The target is glycine cleavage system protein H from Eubacteriales.

Target sequence: MENNTLYSKNHIWVKTDGDLVYMGISNFAQERMKSVMFLNLEDSGSVIHQGDKFGDIESIKTVADLISPVEGIIDEVNEALIDDPDLINDGAEQCWLVKIKNASLSADLMNAETYAECKENL

Starting binder: SELARARAVTEEAVRRAEEIRRRAAGLRDPRLRAKVEQFVRHMHVHARFFQGKLEEAVRSQPELFDDLLAFVRRIFARRTADIEAELAR

Structure prediction before any mutation:
């Protein structure tokens, strides 16, 4: 994937590749969770709107909601991550959670430089 | 034993998931049927994944076993409650 990753204020990274938009959690979010052990995601075919919860991630002590900065339809869910959440702990920004088709991105998405400057205050 | 407790929790989760699949066999809503099938598949996979995590804890981090088992019970209970709520609509 190209290094044009965008980030939401809810710590979701977003990458566009052709007609699909990929989303996952930022490394910063994963580091705050420590050890992600469970991933719950909406199904393929689900319609999501900007600001909708499309899933959650859990460690033993912490739950974080996954809030979409993207409107569209979930085309595919990464079943490998659902099956083995430890993969996220090894590199969250290399682990897409969902692919979105017919996507419309939030105007509020940040480039990596802007996100790095403000992520701790979000 | 701790391994027997782990097996009891994970096997019960799969048994309940299979019960839900049987109850859902007559549903006409294809989206709801697909949700049930996905739920069952995930419960089988997660039972195996968490059984491995619990076994690892027994060997290498036994002080965390009870906390991990409680977490696993909570995850299975929540997933089951969520699909039951979908079926009740």
């Amino acid at each position: 994937m190209e290094n044009n990753t965008l980030y939401s204020k809810n710590h979701i990274w977003v990458k566009t590749d052709g007609d699909l938009v990929y989303m996952g959690i930022s490394n910063f979010a994963q580091e705050r969770m420590k050890s992600v052990m469970f991933l719950n995601l909406e199904d393929s075919g689900s319609v999501i709107h900007q600001g909708d919860k499309f899933g959650d991630i859990e460690s033993i002590k912490t739950v974080a909601d996954l809030i979409s900065p993207v409107e569209g339809i979930i085309d595919e869910v990464n079943e490998a991550l659902i099956d083995d959440p430890d993969l996220i702990n090894d590199g969250a920004e290399q682990c897409w959670l969902v692919k979105i088709k017919n996507a419309s991105l939030s105007a509020d998405l940040m480039n990596a430089e802007t996100y790095a400057e403000c992520k701790e205050n979000l | 034993s701790e391994l027997a407790r782990a097996r009891a929790v994970t096997e019960e989760a799969v048994r309940r998931a299979e019960e839900i699949r049987r109850r859902a066999a007559g549903l006409r809503d294809p989206r709801l049927r697909a949700k049930v099938e996905q739920f069952v598949r995930h419960m089988h996979v997660h039972a195996r994944f968490f059984q491995g995590k619990l076994e690892e804890a027994v060997r290498s981090q036994p002080e965390l076993f009870d906390d991990l088992l409680a977490f696993v019970r909570r995850i299975f209970a929540r997933r089951t409650a969520d699909i039951e709520a979908e079926l009740a609509r």

All structures and binding effects described here are computed predictions, and none has been measured.

## Variant 1: R41E/I75L/R78H

In the starting binder, R41 forms salt bridges with target E79 and D83, I75 rests on target F38, and R78 pairs with target D56 and E58. With all three replaced, the design ranks far lower and has no reliable predicted pose. A glutamate facing two acids is a plausible cause, though the substitutions are not tested separately.

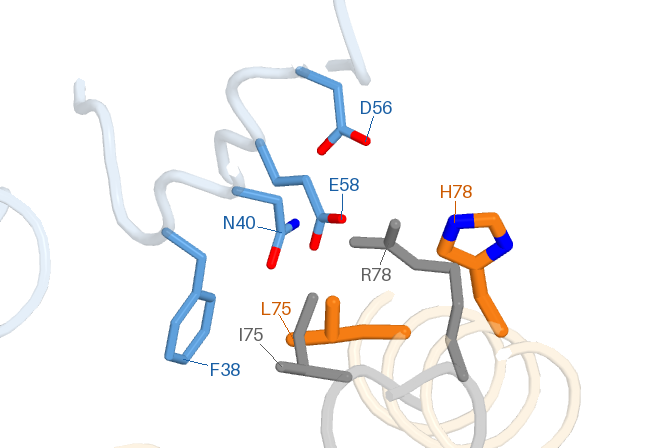
Binder I75L/R78H near target F38, D56 and E58, with old side chains gray, new ones orange and target residues blue. Here and below, any dashes link polar atoms that lie close in one sampled model; some don't hold up in repeat predictions, and the text doesn't count them.

## Variant 2: F49Q

Binder F49 lies against target P85 and D86. Glutamine here ranks far higher, and the variant becomes the running best. Q49 hydrogen-bonds to the backbone of target D83, while binder R78 now sits near the like charge of target K53. This acidic stretch probably suits a hydrogen-bond donor better than a nonpolar ring.

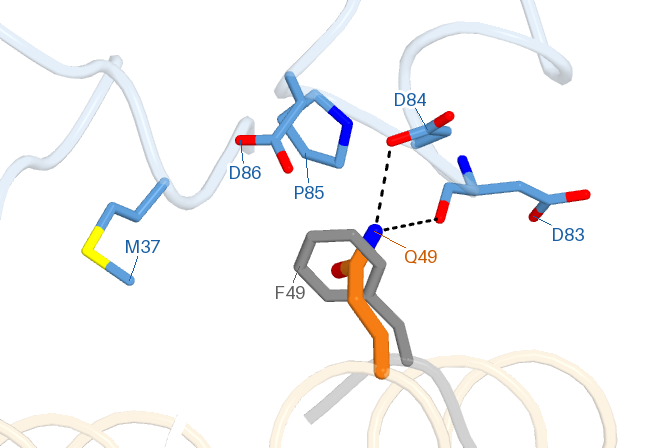
Binder F49Q with target M37 and D83 through D86.

## Variant 3: R74F

In the running best, binder R74 donates a hydrogen bond to the backbone of target I60. The phenylalanine variant ranks far lower, and no dependable pose emerges. Its ring cannot make that bond, which suggests that the site needs a polar group.

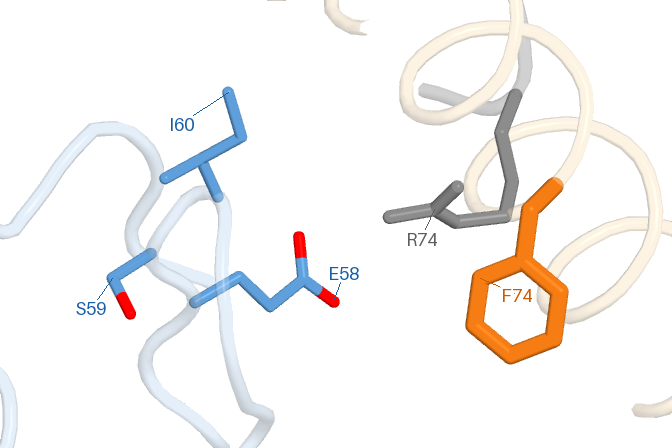
Binder R74F beside target E58, S59 and I60.

## Variant 4: R41K/D67S/F71V

Binder R41 bridges target E79 and D83, D67 pairs with target K61, and F71 covers target M37, E58, S59 and I60. The combination ranks far below the running best.

K41 keeps only the D83 bridge, S67 just grazes I60, and V71 reaches only M37 and I60. Binder H42 also loses its hydrogen bond to target E79, and binder F50 shifts from target F38 to M37. All three new side chains are smaller, so lost reach is a likely explanation, but none can be singled out.

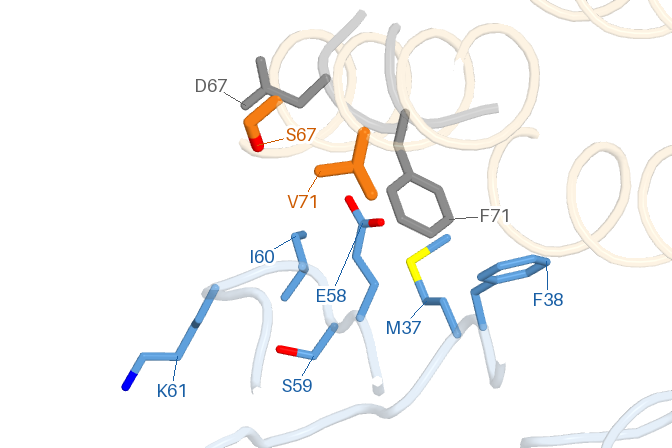
Binder D67S/F71V with target M37, F38 and E58 through K61.

## Variant 5: V45L

Binder V45 sits against target D83. Lengthening it to leucine ranks lower. L45 still touches D83, but binder H42 loses its bond to target E79, and binder D67 its salt bridge to target K61. The extra bulk may nudge the binder out of position.

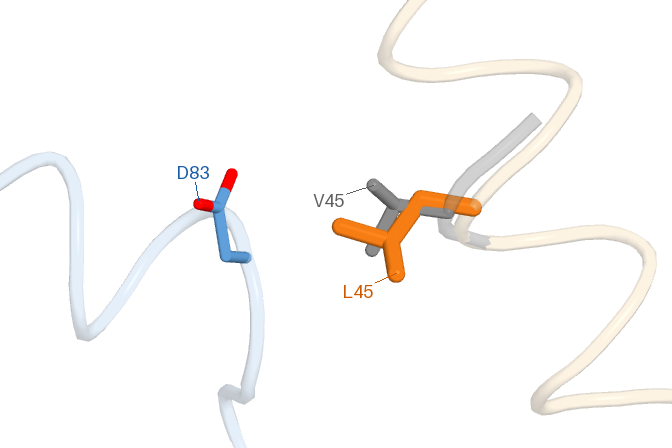
Binder V45L next to target D83.

## Variant 6: H46F

Binder H46 both contacts target F38 and hydrogen-bonds to the backbone of target I82. With phenylalanine, the design ranks far lower. F46 touches both residues but makes no hydrogen bond, and binder F50 comes off F38. Histidine probably fits because one compact ring supplies both packing and a polar partner for the backbone.

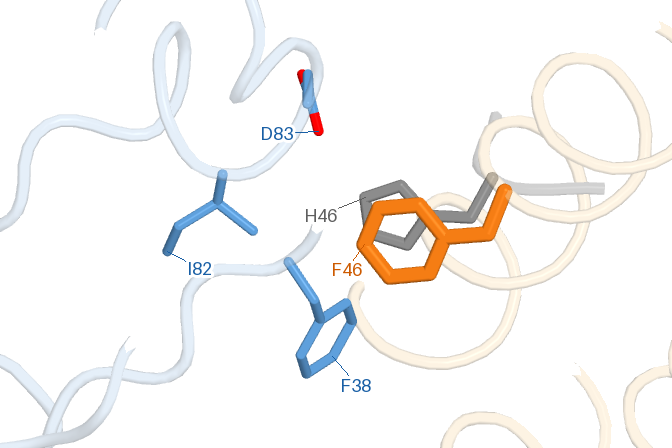
Binder H46F with target F38, I82 and D83.

## Variant 7: R74V

Valine replaces binder R74, the hydrogen-bond partner of the target I60 backbone. The result ranks far lower, with no trustworthy pose. A small nonpolar side chain thus fares like a large one, pointing to lost polarity more than to size.

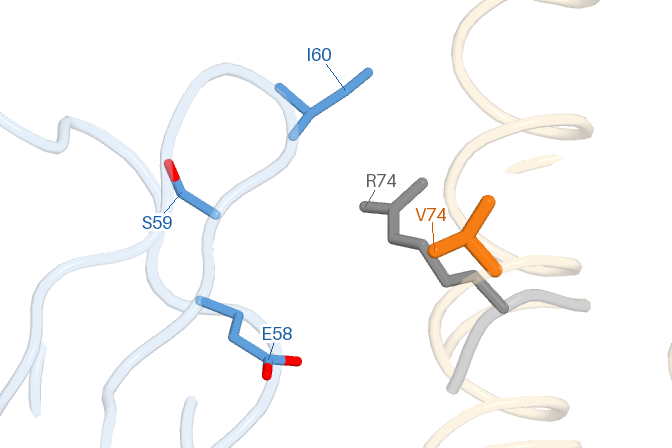
Binder R74V beside target E58, S59 and I60.

## Variant 8: R41A/F50A/F71R

Binder R41 pairs with target E79 and D83, F50 leans on target F38, and F71 spans target M37 and E58 through I60. This variant ranks far lower and yields no convincing pose. Removing two salt bridges and two aromatic rings at once probably strips away too much of the interface, although each substitution's share is unknown.

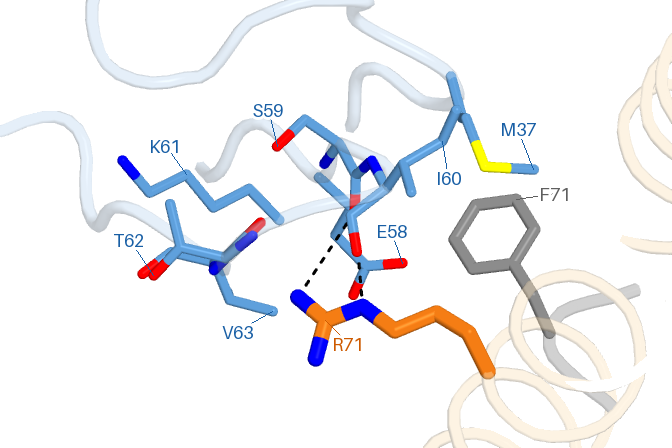
Binder F71R with target M37 and E58 through V63.

## Variant 9: R79M

Binder R79 lies on target F38 without forming a salt bridge. Methionine ranks higher and joins F49Q in the running best. M79 keeps the F38 contact and binder R78 gains one with target N40, although binder F50 loses touch with F38 in this model. Methionine likely offers similar flexible packing without placing a charge against a hydrophobic residue.

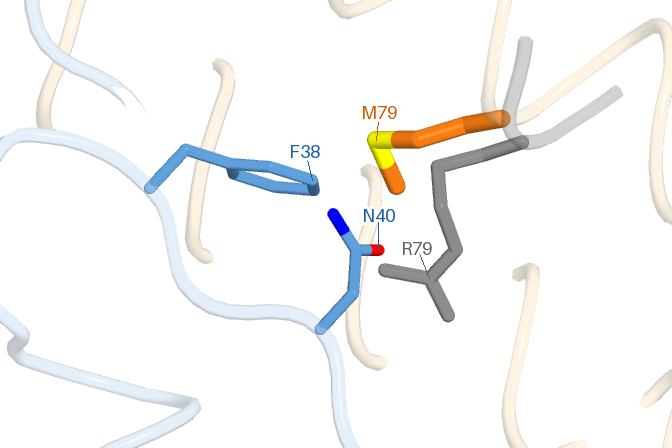
Binder R79M near target F38 and N40.

## Variant 10: E11R/H42R/Q49R

Binder E11 has no steady target contact, H42 hydrogen-bonds to target E79 and touches I82, and Q49 bonds to the target D83 backbone. The triple substitution ranks higher, and all three arginines are carried forward.

R42 forms a salt bridge with E79 and still touches I82. R49 pairs with target D84 and D86, lies on P85 and hydrogen-bonds to the M37 backbone. R11 makes no steady contact. Better charge matching with the acidic target is the likely reason, but no single substitution can take the credit.

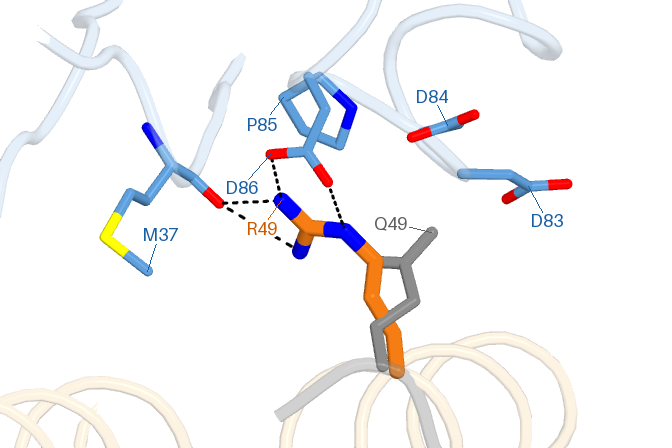
Binder Q49R with target M37 and D83 through D86.

## Variant 11: F50I

In the current running best, binder F50 again rests on target F38. Isoleucine in its place ranks far lower. I50 only brushes target M37, while binder R74 loses its present salt bridge to target E58 and binder R78 leaves target N40. Hydrophobicity alone seems insufficient here without the reach and flat face of a ring.

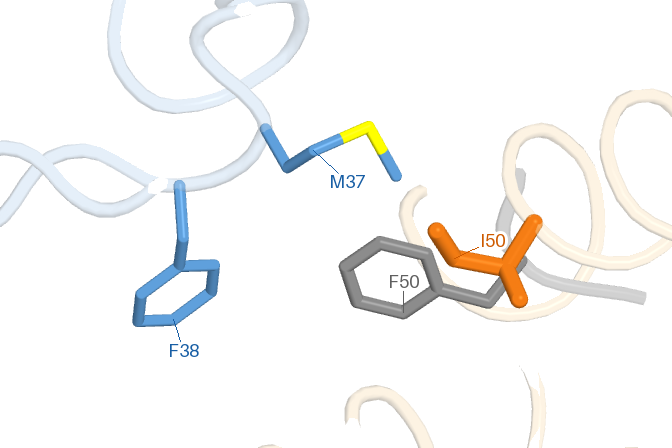
Binder F50I with target M37 and F38.

## Variant 12: Q38N/R41V/R42Y

Binder Q38 by now only skims target E79, R41 bridges target E79 and D83, and R42 pairs with E79 while touching I82. Replacing the three ranks far lower.

N38 and V41 make no steady contact, and Y42 keeps I82 but offers E79 only a hydrogen bond. Binder K35, R74 and R78 also lose contacts with target D43, E58 and N40, respectively. Removing two positive charges from an acidic patch is the probable cause, though neither loss is isolated.

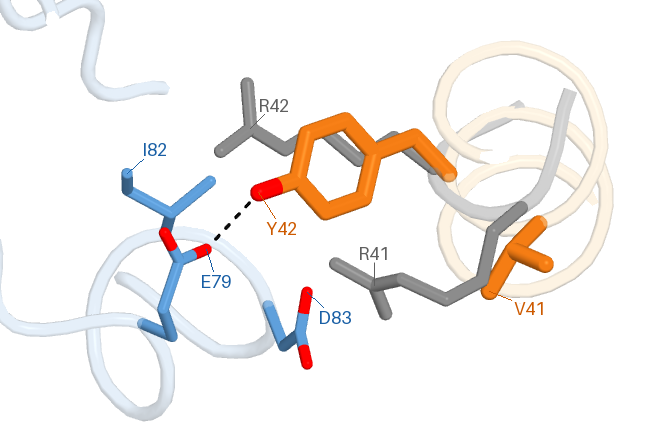
Binder R41V/R42Y with target E79, I82 and D83.

## Variant 13: F50Y

Tyrosine adds a hydroxyl to binder F50, which contacts target F38. The variant ranks about level with the running best and is not kept. Y50 lies on target M37 and hydrogen-bonds to its backbone. Binder R78 picks up F38, while binder F71 loses target E58. These exchanges may cancel, and the result supports an aromatic ring at this position.

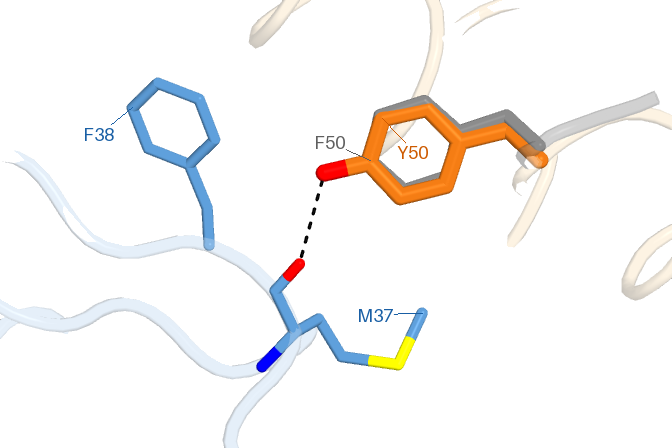
Binder F50Y with target M37 and F38.

## Variant 14: R74H

Histidine replaces binder R74, currently salt-bridged to target E58. The ranking is essentially unchanged, so arginine stays. H74 hydrogen-bonds to E58, and binder L68 loses contact with target I60. Set beside phenylalanine and valine, which were tried on an earlier design, this suggests that hydrogen bonding matters more here than a full charge.

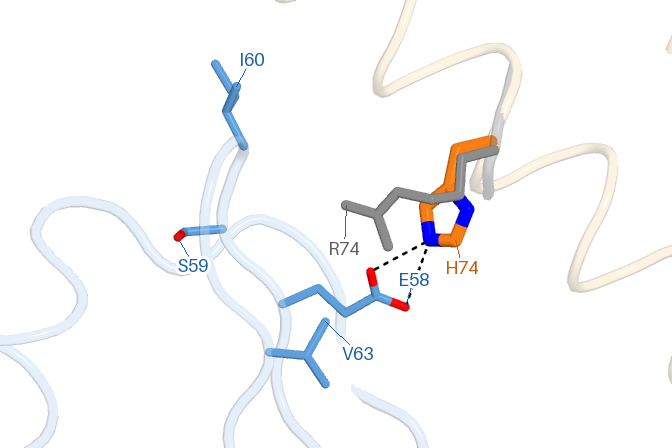
Binder R74H with target E58, S59, I60 and V63.

## Variant 15: R78E

Binder R78 touches target N40 and forms salt bridges with target D56 and E58. Reversing its charge ranks about the same and is not adopted. E78 loses those contacts and sits near the like charge of E58. The contacts do not explain this tolerance, but the bridges may simply contribute little.

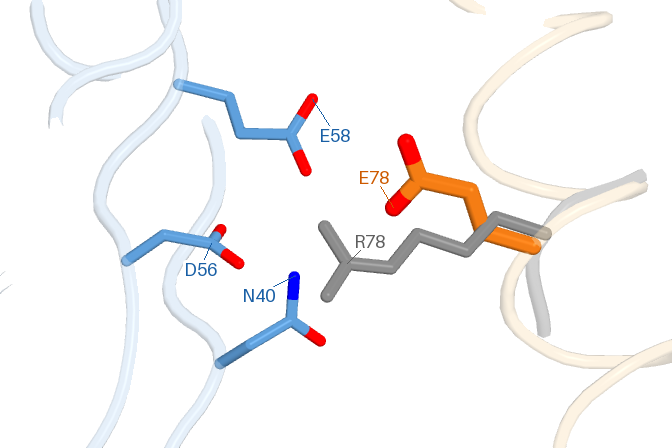
Binder R78E with target N40, D56 and E58.

## Variant 16: R78Q

Glutamine removes the charge that binder R78 presents to target D56 and E58, beside N40. It ranks on a par with the running best, which is retained. Q78 hydrogen-bonds to N40 and E58. With positive, negative and neutral side chains performing alike, charge appears unimportant at this position.

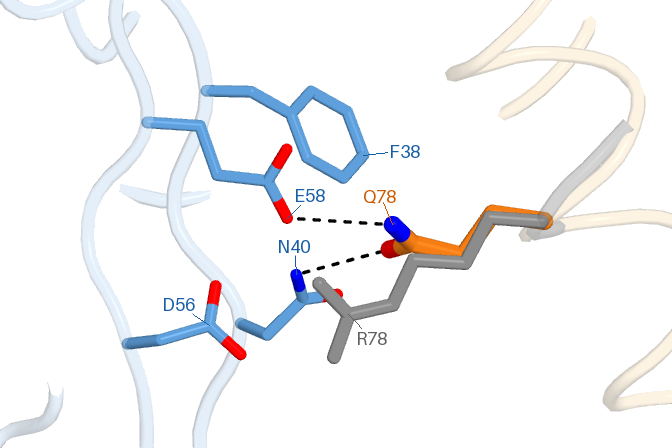
Binder R78Q with target F38, N40, D56 and E58.

## What the predictions favor

The best design overall is variant 10, which differs from the start by E11R/H42R/F49R/R79M. It ranks far higher than the starting binder, and its interface is predicted with confidence.

Final binder: SELARARAVTREAVRRAEEIRRRAAGLRDPRLRAKVEQFVRRMHVHARRFQGKLEEAVRSQPELFDDLLAFVRRIFARMTADIEAELAR

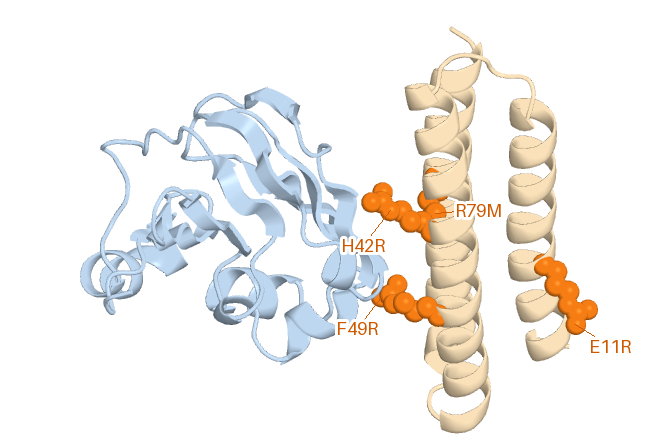
The final complex, with the target pale blue, the binder pale orange and side chains that differ from the start as orange spheres.

The predictions favor a binder that covers target M37, F38 and I60 with nonpolar side chains and meets the surrounding acids with polar or positive ones.

On the binder's second helix, arginines at 41, 42 and 49 engage target E79, D83, D84 and D86, supported by binder K53 on D86 and K35 on D43. The evidence for those arginines comes only from combined substitutions, whereas the gain from glutamine over phenylalanine at 49 is isolated. Position 45 prefers valine to leucine, 46 favors histidine with its bond to the target I82 backbone, and 50 favors phenylalanine or tyrosine.

On the third helix, binder L68 and F71 cover target M37 and I60, and binder I75 and M79 meet F38. Of these, only methionine at 79 is tested alone, and it outranks arginine. Position 74 favors a hydrogen-bond donor such as arginine or histidine, while 78 accepts arginine, glutamate or glutamine.

The changes to avoid are phenylalanine at binder 46 or 49, nonpolar residues at 74, extra bulk at 45 and loss of the ring at 50. Every variant that replaces binder R41 or F71 also ranks far lower, so both are best kept, although neither is changed alone.